Nanobody variants against the ribosomal silencing factor RsfS

Target, RsfS from Bacillota: MEDKVQLIVKACEDKIGKDIKIIELEKGRAIADYFIIVTGNTPNQTQAIADEVEKVAMENEIEVFSKEGYRDGNWILVDLGDIILHVFTPEFREYYDLERLWSK

Starting nanobody: QVQLVESGGGLVQAGGTLKLSCAASGSTFGIKYMAWYRQAPGKQRELVASIFRDVGTNYADSVKGRFTISKDNAENTLYLRMNSLKPEDTAVYYCKAVRFGGGRIYEYWGQGTQVTVSS

The site spanned target strands bearing Phe35, Glu68, Trp75 and Leu77, a loop around Asp72, and the stretch from Tyr95 to Arg100. All three of the nanobody's CDR loops touched it. Numbering is sequential along each chain and follows no antibody scheme. Structures and binding changes alike came from computer modelling, and none was measured.

The first variant made three replacements in the nanobody: p.Lys32Pro, p.Arg53Lys and p.Arg104Gly. Lys32 had formed a salt bridge with target Glu68 and touched Leu77, Arg53 had rested on target Ile31, and Arg104 had paired with target Asp72. Predicted binding was far weaker, with no reliable bound structure. Lost charge pairs or altered loop shapes may have contributed.

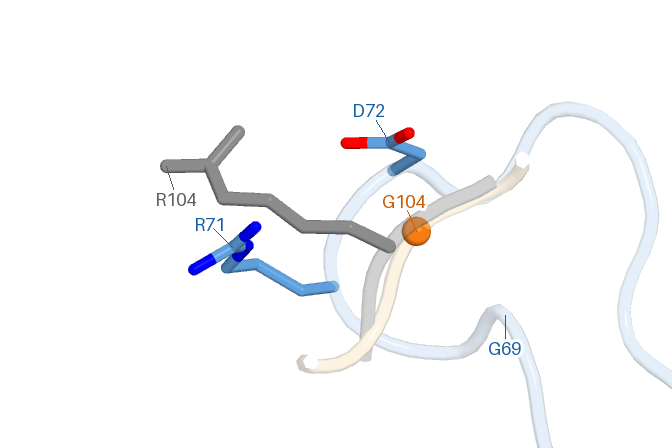
The p.Arg104Gly replacement near target Gly69, Arg71 and Asp72, with the old side chain gray, the new one orange and target residues blue. Here and below, any dashes link polar atoms that lie close in one sampled model; the text counts only contacts that most of the models share.

Next, p.Gly102Ala and p.Glu107Leu changed CDR3, where Gly102 had made a backbone hydrogen bond with target Gly69 and Glu107 had bonded to target Tyr96. The pair was predicted to impair binding greatly, and its placement was uncertain. Leucine's side chain cannot hydrogen bond, and alanine may have restricted the loop.

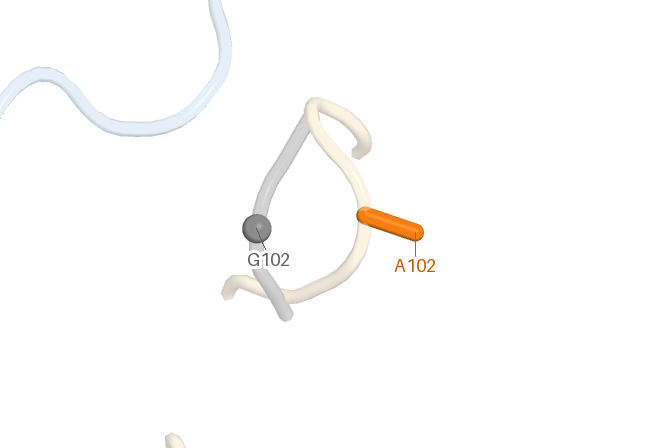
The p.Gly102Ala replacement, with no target residue near enough to draw.

Another variant combined p.Tyr33Gly, p.Lys96Leu and p.Glu107Leu. Tyr33 had packed against target Trp75, Tyr96 and Leu98, while Lys96 had hydrogen bonded to target Tyr95 and Tyr96, and Glu107 to the latter. Predicted affinity was much lower, and the model found no dependable complex. Losing a ring and the polar groups together probably left the target's aromatic patch without partners.

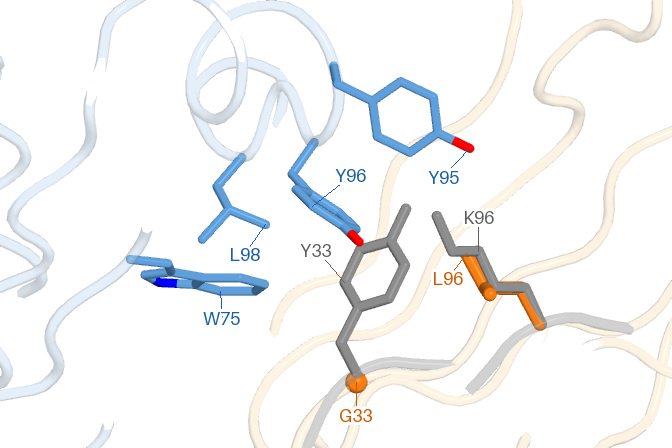
The p.Tyr33Gly and p.Lys96Leu replacements, laid onto the earlier pose beside target Trp75, Tyr95, Tyr96 and Leu98.

The replacements p.Tyr33Asp and p.Phe52Trp altered that same tyrosine and a CDR2 ring that had lain against target Phe35, Trp75, Leu77 and His86. They were expected to hurt binding badly, and no convincing pose emerged. Aspartate would plausibly be costly to bury among nonpolar groups, and tryptophan may have been too large.

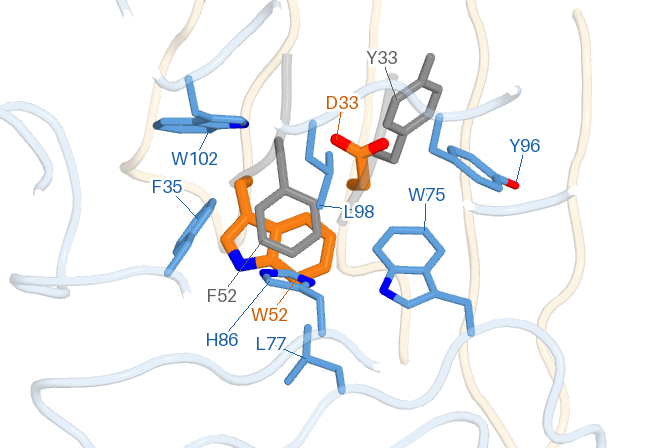
The p.Phe52Trp and p.Tyr33Asp replacements among target Phe35, Trp75, Leu77, His86 and Tyr96.

Then came p.Lys96Tyr, p.Phe100Asn and p.Glu107Leu. Phe100 had covered target Glu68, Trp75 and Leu77, and the other two residues had bonded to the target's tyrosines. Predicted binding was much weaker, without a trustworthy structure. A small polar amide seemed a poor substitute for the ring, although the accompanying replacements could also have been responsible.

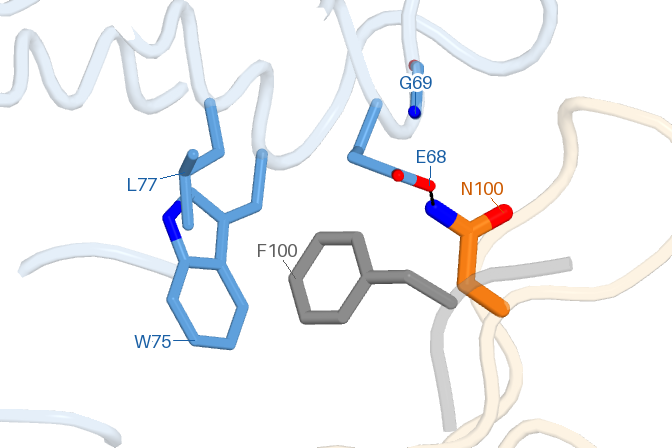
The p.Phe100Asn replacement beside target Glu68, Gly69, Trp75 and Leu77.

With p.Phe52Gln and p.Arg104Ile, the nanobody exchanged the ring beside target Phe35 and Trp75 and the arginine paired with target Asp72. Predicted affinity fell sharply, and the binding position was unresolved. Glutamine probably could not match phenylalanine's flat nonpolar surface, but its effect was not separated from isoleucine's.

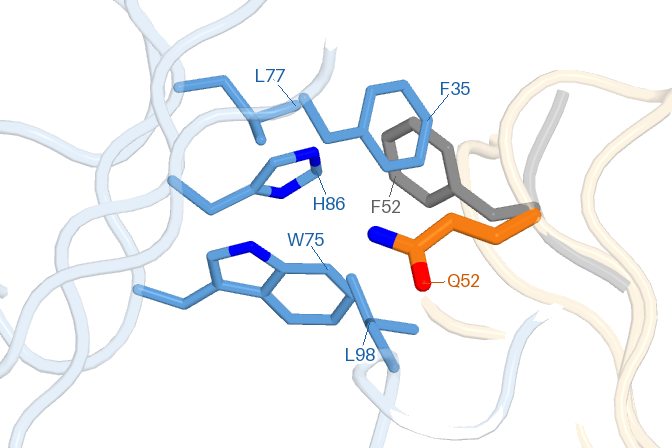
The p.Phe52Gln replacement, laid onto the earlier pose near target Phe35, Trp75, Leu77 and His86.

The following variant carried p.Asn58Gly and p.Arg104Tyr. Asn58 had touched target Arg100, while Arg104, besides pairing with target Asp72, had sat near the like charge of target Arg71. Predicted binding was stronger, and this became the best design so far. Tyr104 packed against Arg71 and Asp72, and Gly58 only grazed target Leu101 and Trp102. Nanobody Leu47, Ser50 and Phe52 gained contacts with target Leu101, Trp102 and Ile84 respectively, although those of Tyr37, Arg53 and Gly102 were lost. Tyrosine may have relieved repulsion while glycine let CDR2 settle closer. Either way, the salt bridge at 104 appeared dispensable.

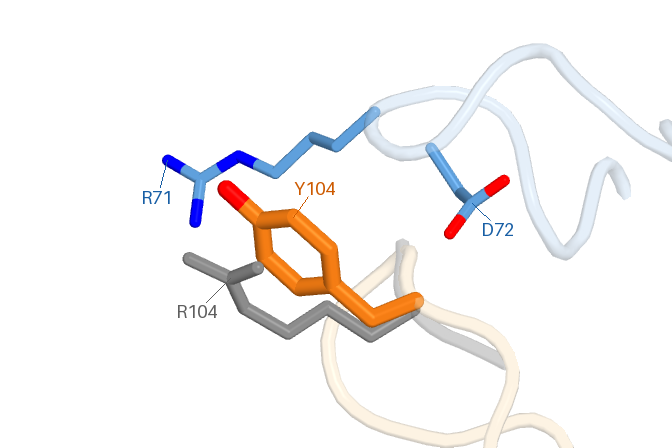
The p.Arg104Tyr replacement beside target Arg71 and Asp72.

On that background came p.Ile51Phe, p.Val98Phe and p.Gly103Gln. Ile51 had scarcely reached target Trp102, Val98 had packed on target Trp75 and Tyr96, and Gly103 had bonded to the backbone of target Arg71 and Asp72. The set was predicted to impair binding severely and gave no credible complex. Every side chain grew, so crowding was one possible cause.

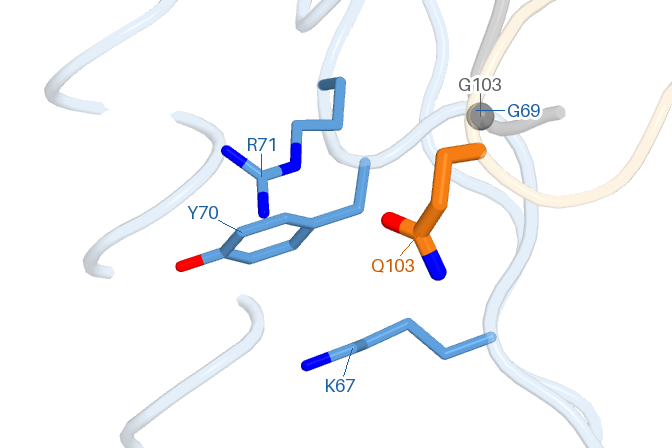
The p.Gly103Gln replacement near target Lys67, Gly69, Tyr70 and Arg71.

A single replacement, p.Ile105Ser, changed a residue that had rested on target Asp72 and Trp75. Predicted affinity was lower. Ser105 made a backbone hydrogen bond to Asp72 but lost the packing. Nanobody Glu107 gained target Tyr95, while Lys32 lost its salt bridge and Lys96 its hold on target Tyr96. Serine was probably too small and polar to cover the tryptophan.

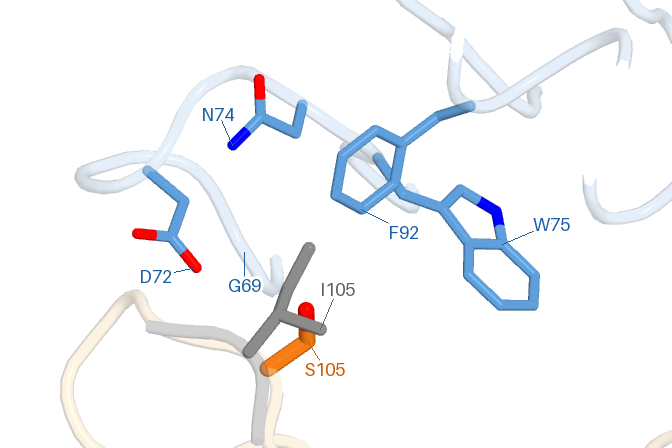
The p.Ile105Ser replacement near target Asp72, Trp75 and Phe92.

Next were p.Lys32Arg, p.Gly56Leu and p.Tyr59Leu. Lys32 had paired with target Glu68, Gly56 had barely reached target Trp102, and Tyr59 had made a backbone bond with target Leu101. The combination was predicted to improve binding, and all three were carried forward. Arg32 kept the salt bridge and touched target Leu77, Leu56 packed against target Leu25, Phe35 and Trp102, and Leu59 only brushed Leu101. Nanobody Glu107 bonded to target Tyr95, while Ser50 and Lys96 lost hydrogen bonds. Added nonpolar packing was a plausible reason, though no replacement was tested alone.

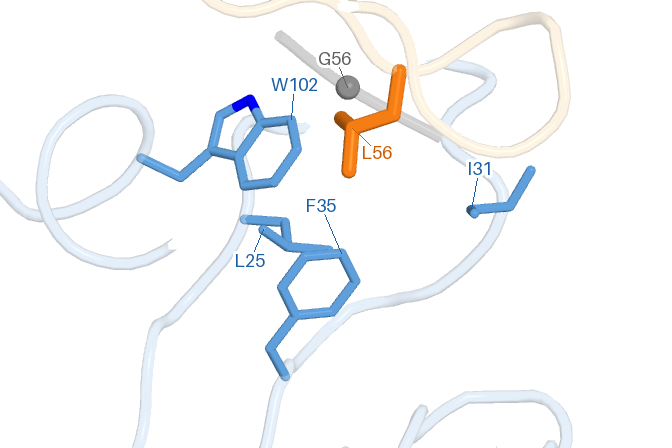
The p.Gly56Leu replacement among target Leu25, Ile31, Phe35 and Trp102.

The subsequent variant joined p.Thr57Asn, p.Gly58Gln and p.Ile105Tyr. Thr57 had bonded through its backbone to target Trp102, Gly58 had skimmed target Leu101 and Trp102, and Ile105 had packed on target Asp72 and Trp75. Predicted binding was far weaker than for the best design so far. The nanobody shifted: Asn57 had no stable partner, Gln58 bonded to the backbone of target Asp97, and Tyr105 reached target Trp75, Phe92 and Tyr96. Nanobody Leu47, Phe52 and Leu56 each lost packing, suggesting that the larger residues made their contacts at the expense of the overall fit.

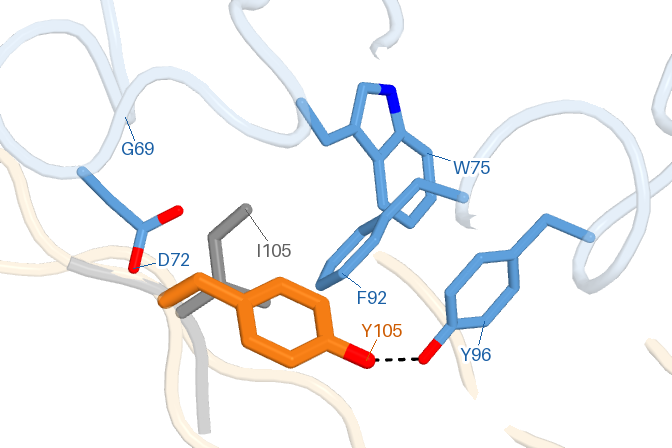
The p.Ile105Tyr replacement among target Asp72, Trp75, Phe92 and Tyr96.

On its own, p.Glu107Ile replaced the carboxylate that had hydrogen bonded to target Tyr95 and Tyr96. It was expected to hurt binding. Ile107 hardly touched target Phe92 and Tyr96, and new contacts from nanobody Lys96 and Val98 did not compensate. The tyrosine hydroxyls apparently favored a hydrogen bond acceptor here, which may partly explain the earlier variants containing Leu107.

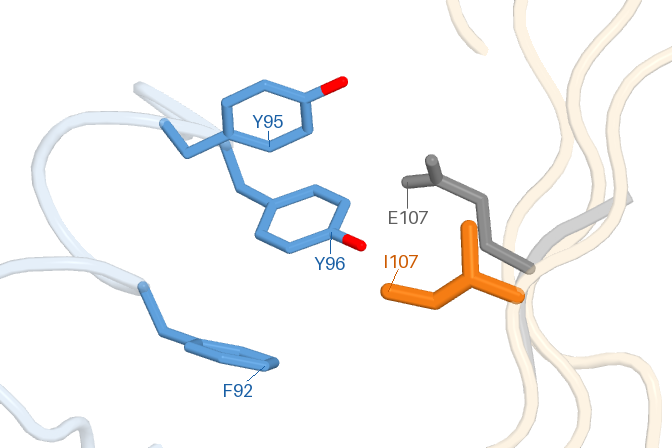
The p.Glu107Ile replacement near target Phe92, Tyr95 and Tyr96.

In the next variant, p.Arg32Ile replaced the partner of target Glu68 and Leu77, and p.Gly58Asn restored the starting residue at a position near target Leu101 and Trp102. Predicted affinity was much lower. Ile32 lay against target Tyr96 instead, and Asn58 met target Ala30 and Ile31. Nanobody Phe52 traded target Ile84 for Trp75, and Tyr33 left Trp75. Losing the charge pair, filling the space at 58, or both may have displaced the loops.

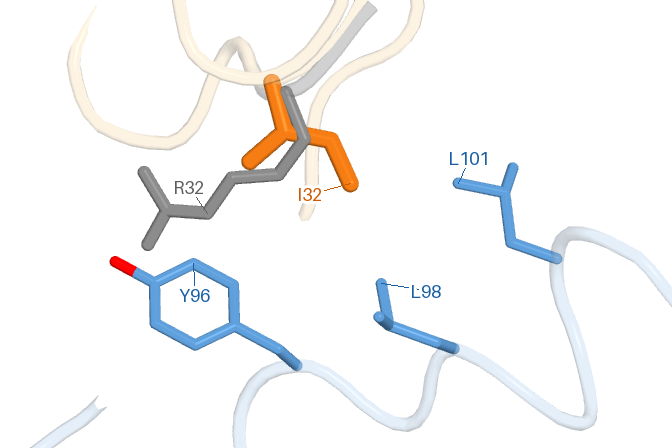
The p.Arg32Ile replacement near target Tyr96, Leu98 and Leu101, with the old binder laid onto the new pose.

The lone replacement p.Asp54Gly changed a CDR2 residue that had no consistent contact with the target. Predicted binding was stronger, making this the best design so far. Gly54 had no steady contact either, but its surroundings changed. Nanobody Val55 now packed on target Leu25 and Phe35, Leu56 lay on target Leu101 in place of Leu47, and Phe52 exchanged target Ile84 and Trp102 for Trp75. Glycine's backbone freedom, or removal of the charge, probably let the loop lie differently.

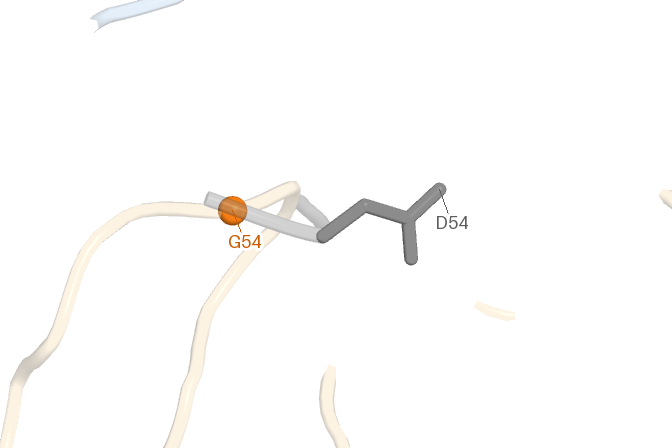
The p.Asp54Gly replacement, with the old binder laid onto the new pose and no target residue near enough to draw.

That design then received p.Leu56Phe, p.Gly103Ala and p.Glu107Asp. Leu56 had touched target Leu101, Gly103 had bonded to the backbone of target Tyr70, Arg71 and Asp72, and Glu107 to target Tyr96. Together they were predicted to impair binding greatly. Asp107 kept its bond, Ala103 lost the one to Tyr70, and Phe56 spread over target Leu25, Ala30, Ala32 and Phe35. Nanobody Leu47 and Phe52 regained contacts, but Arg53 and Val55 lost packing. The ring may have displaced these neighbors, although the contacts did not clearly explain so large a drop.

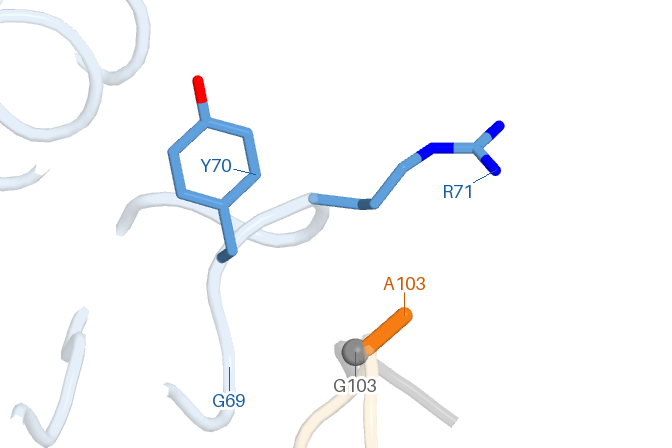
The p.Gly103Ala replacement beside target Gly69, Tyr70 and Arg71.

The replacement p.Arg53Phe was made alone, where arginine had packed on target Ile31 and formed a salt bridge with target Asp79. Predicted binding was far weaker. Phe53 still touched Ile31 but could not pair with the acid, and nanobody Leu56 moved from target Leu101 to take Val55's place on target Leu25 and Phe35. The charge pair had probably helped hold CDR2 in position.

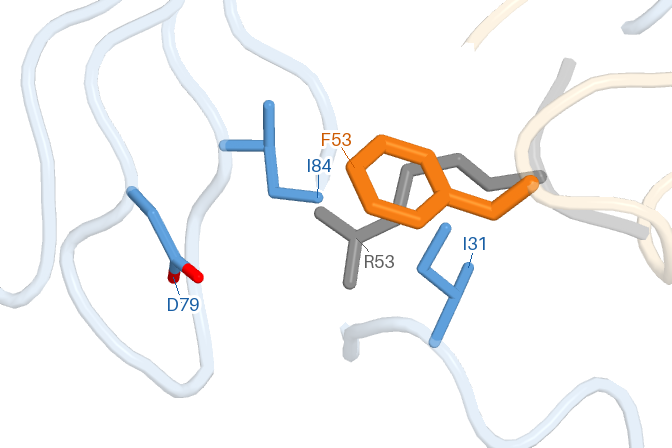
The p.Arg53Phe replacement near target Ile31, Asp79 and Ile84.

Another variant paired p.Thr57Val with p.Gly103Asp. Thr57 had rested on target Leu98, and Gly103 had bonded to the target backbone from Tyr70 to Asp72. Predicted affinity was essentially unchanged, and neither replacement was kept. Val57 added packing on target Trp102, while Asp103 preserved the backbone bonds and touched target Arg71. Valine's resemblance in shape to threonine may explain the tolerance, and position 103 apparently did not require glycine.

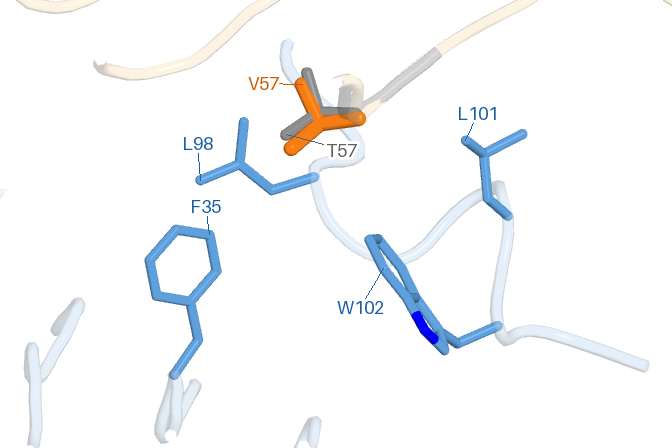
The p.Thr57Val replacement among target Phe35, Leu98, Leu101 and Trp102.

The best design overall carried p.Lys32Arg, p.Asp54Gly, p.Gly56Leu, p.Asn58Gly, p.Tyr59Leu and p.Arg104Tyr. Its predicted binding was far stronger than the starting nanobody's, and its interface was modelled with confidence.

Final nanobody: QVQLVESGGGLVQAGGTLKLSCAASGSTFGIRYMAWYRQAPGKQRELVASIFRGVLTGLADSVKGRFTISKDNAENTLYLRMNSLKPEDTAVYYCKAVRFGGGYIYEYWGQGTQVTVSS

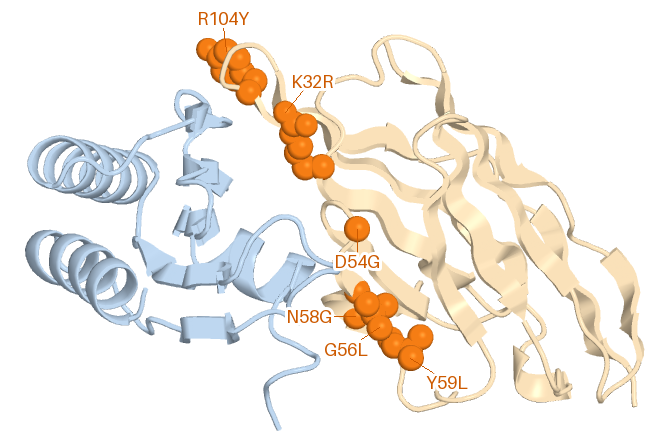
The whole final complex, with the target pale blue, the binder pale orange and side chains that differ from the start as orange spheres.

The predictions favored a nonpolar core over target Trp75, Leu77, Phe35 and Tyr96, supplied by nanobody Tyr33, Phe52, Val98, Phe100 and Ile105. Around it, they favored positive residues at nanobody 32 and 53 facing target Glu68 and Asp79, and polar Lys96 and Glu107 facing the target's tyrosines. In CDR3, the favored arrangement had backbone bonds from position 103 to target residues 70 to 72, with a neutral tyrosine at 104. In CDR2, it had glycine at 54 and 58, with Val55, Leu56 and Thr57 covering target Leu25, Phe35, Leu101 and Leu98.

The clearest things to avoid, each predicted from a single replacement, were trading the charge at 53 for a ring, shrinking 105 to serine and making 107 hydrophobic. Removing the core rings, losing the charge at 32 or adding bulk at 56, 58 or 98 also accompanied weaker predicted binding, but only in combinations, so those warnings were less certain.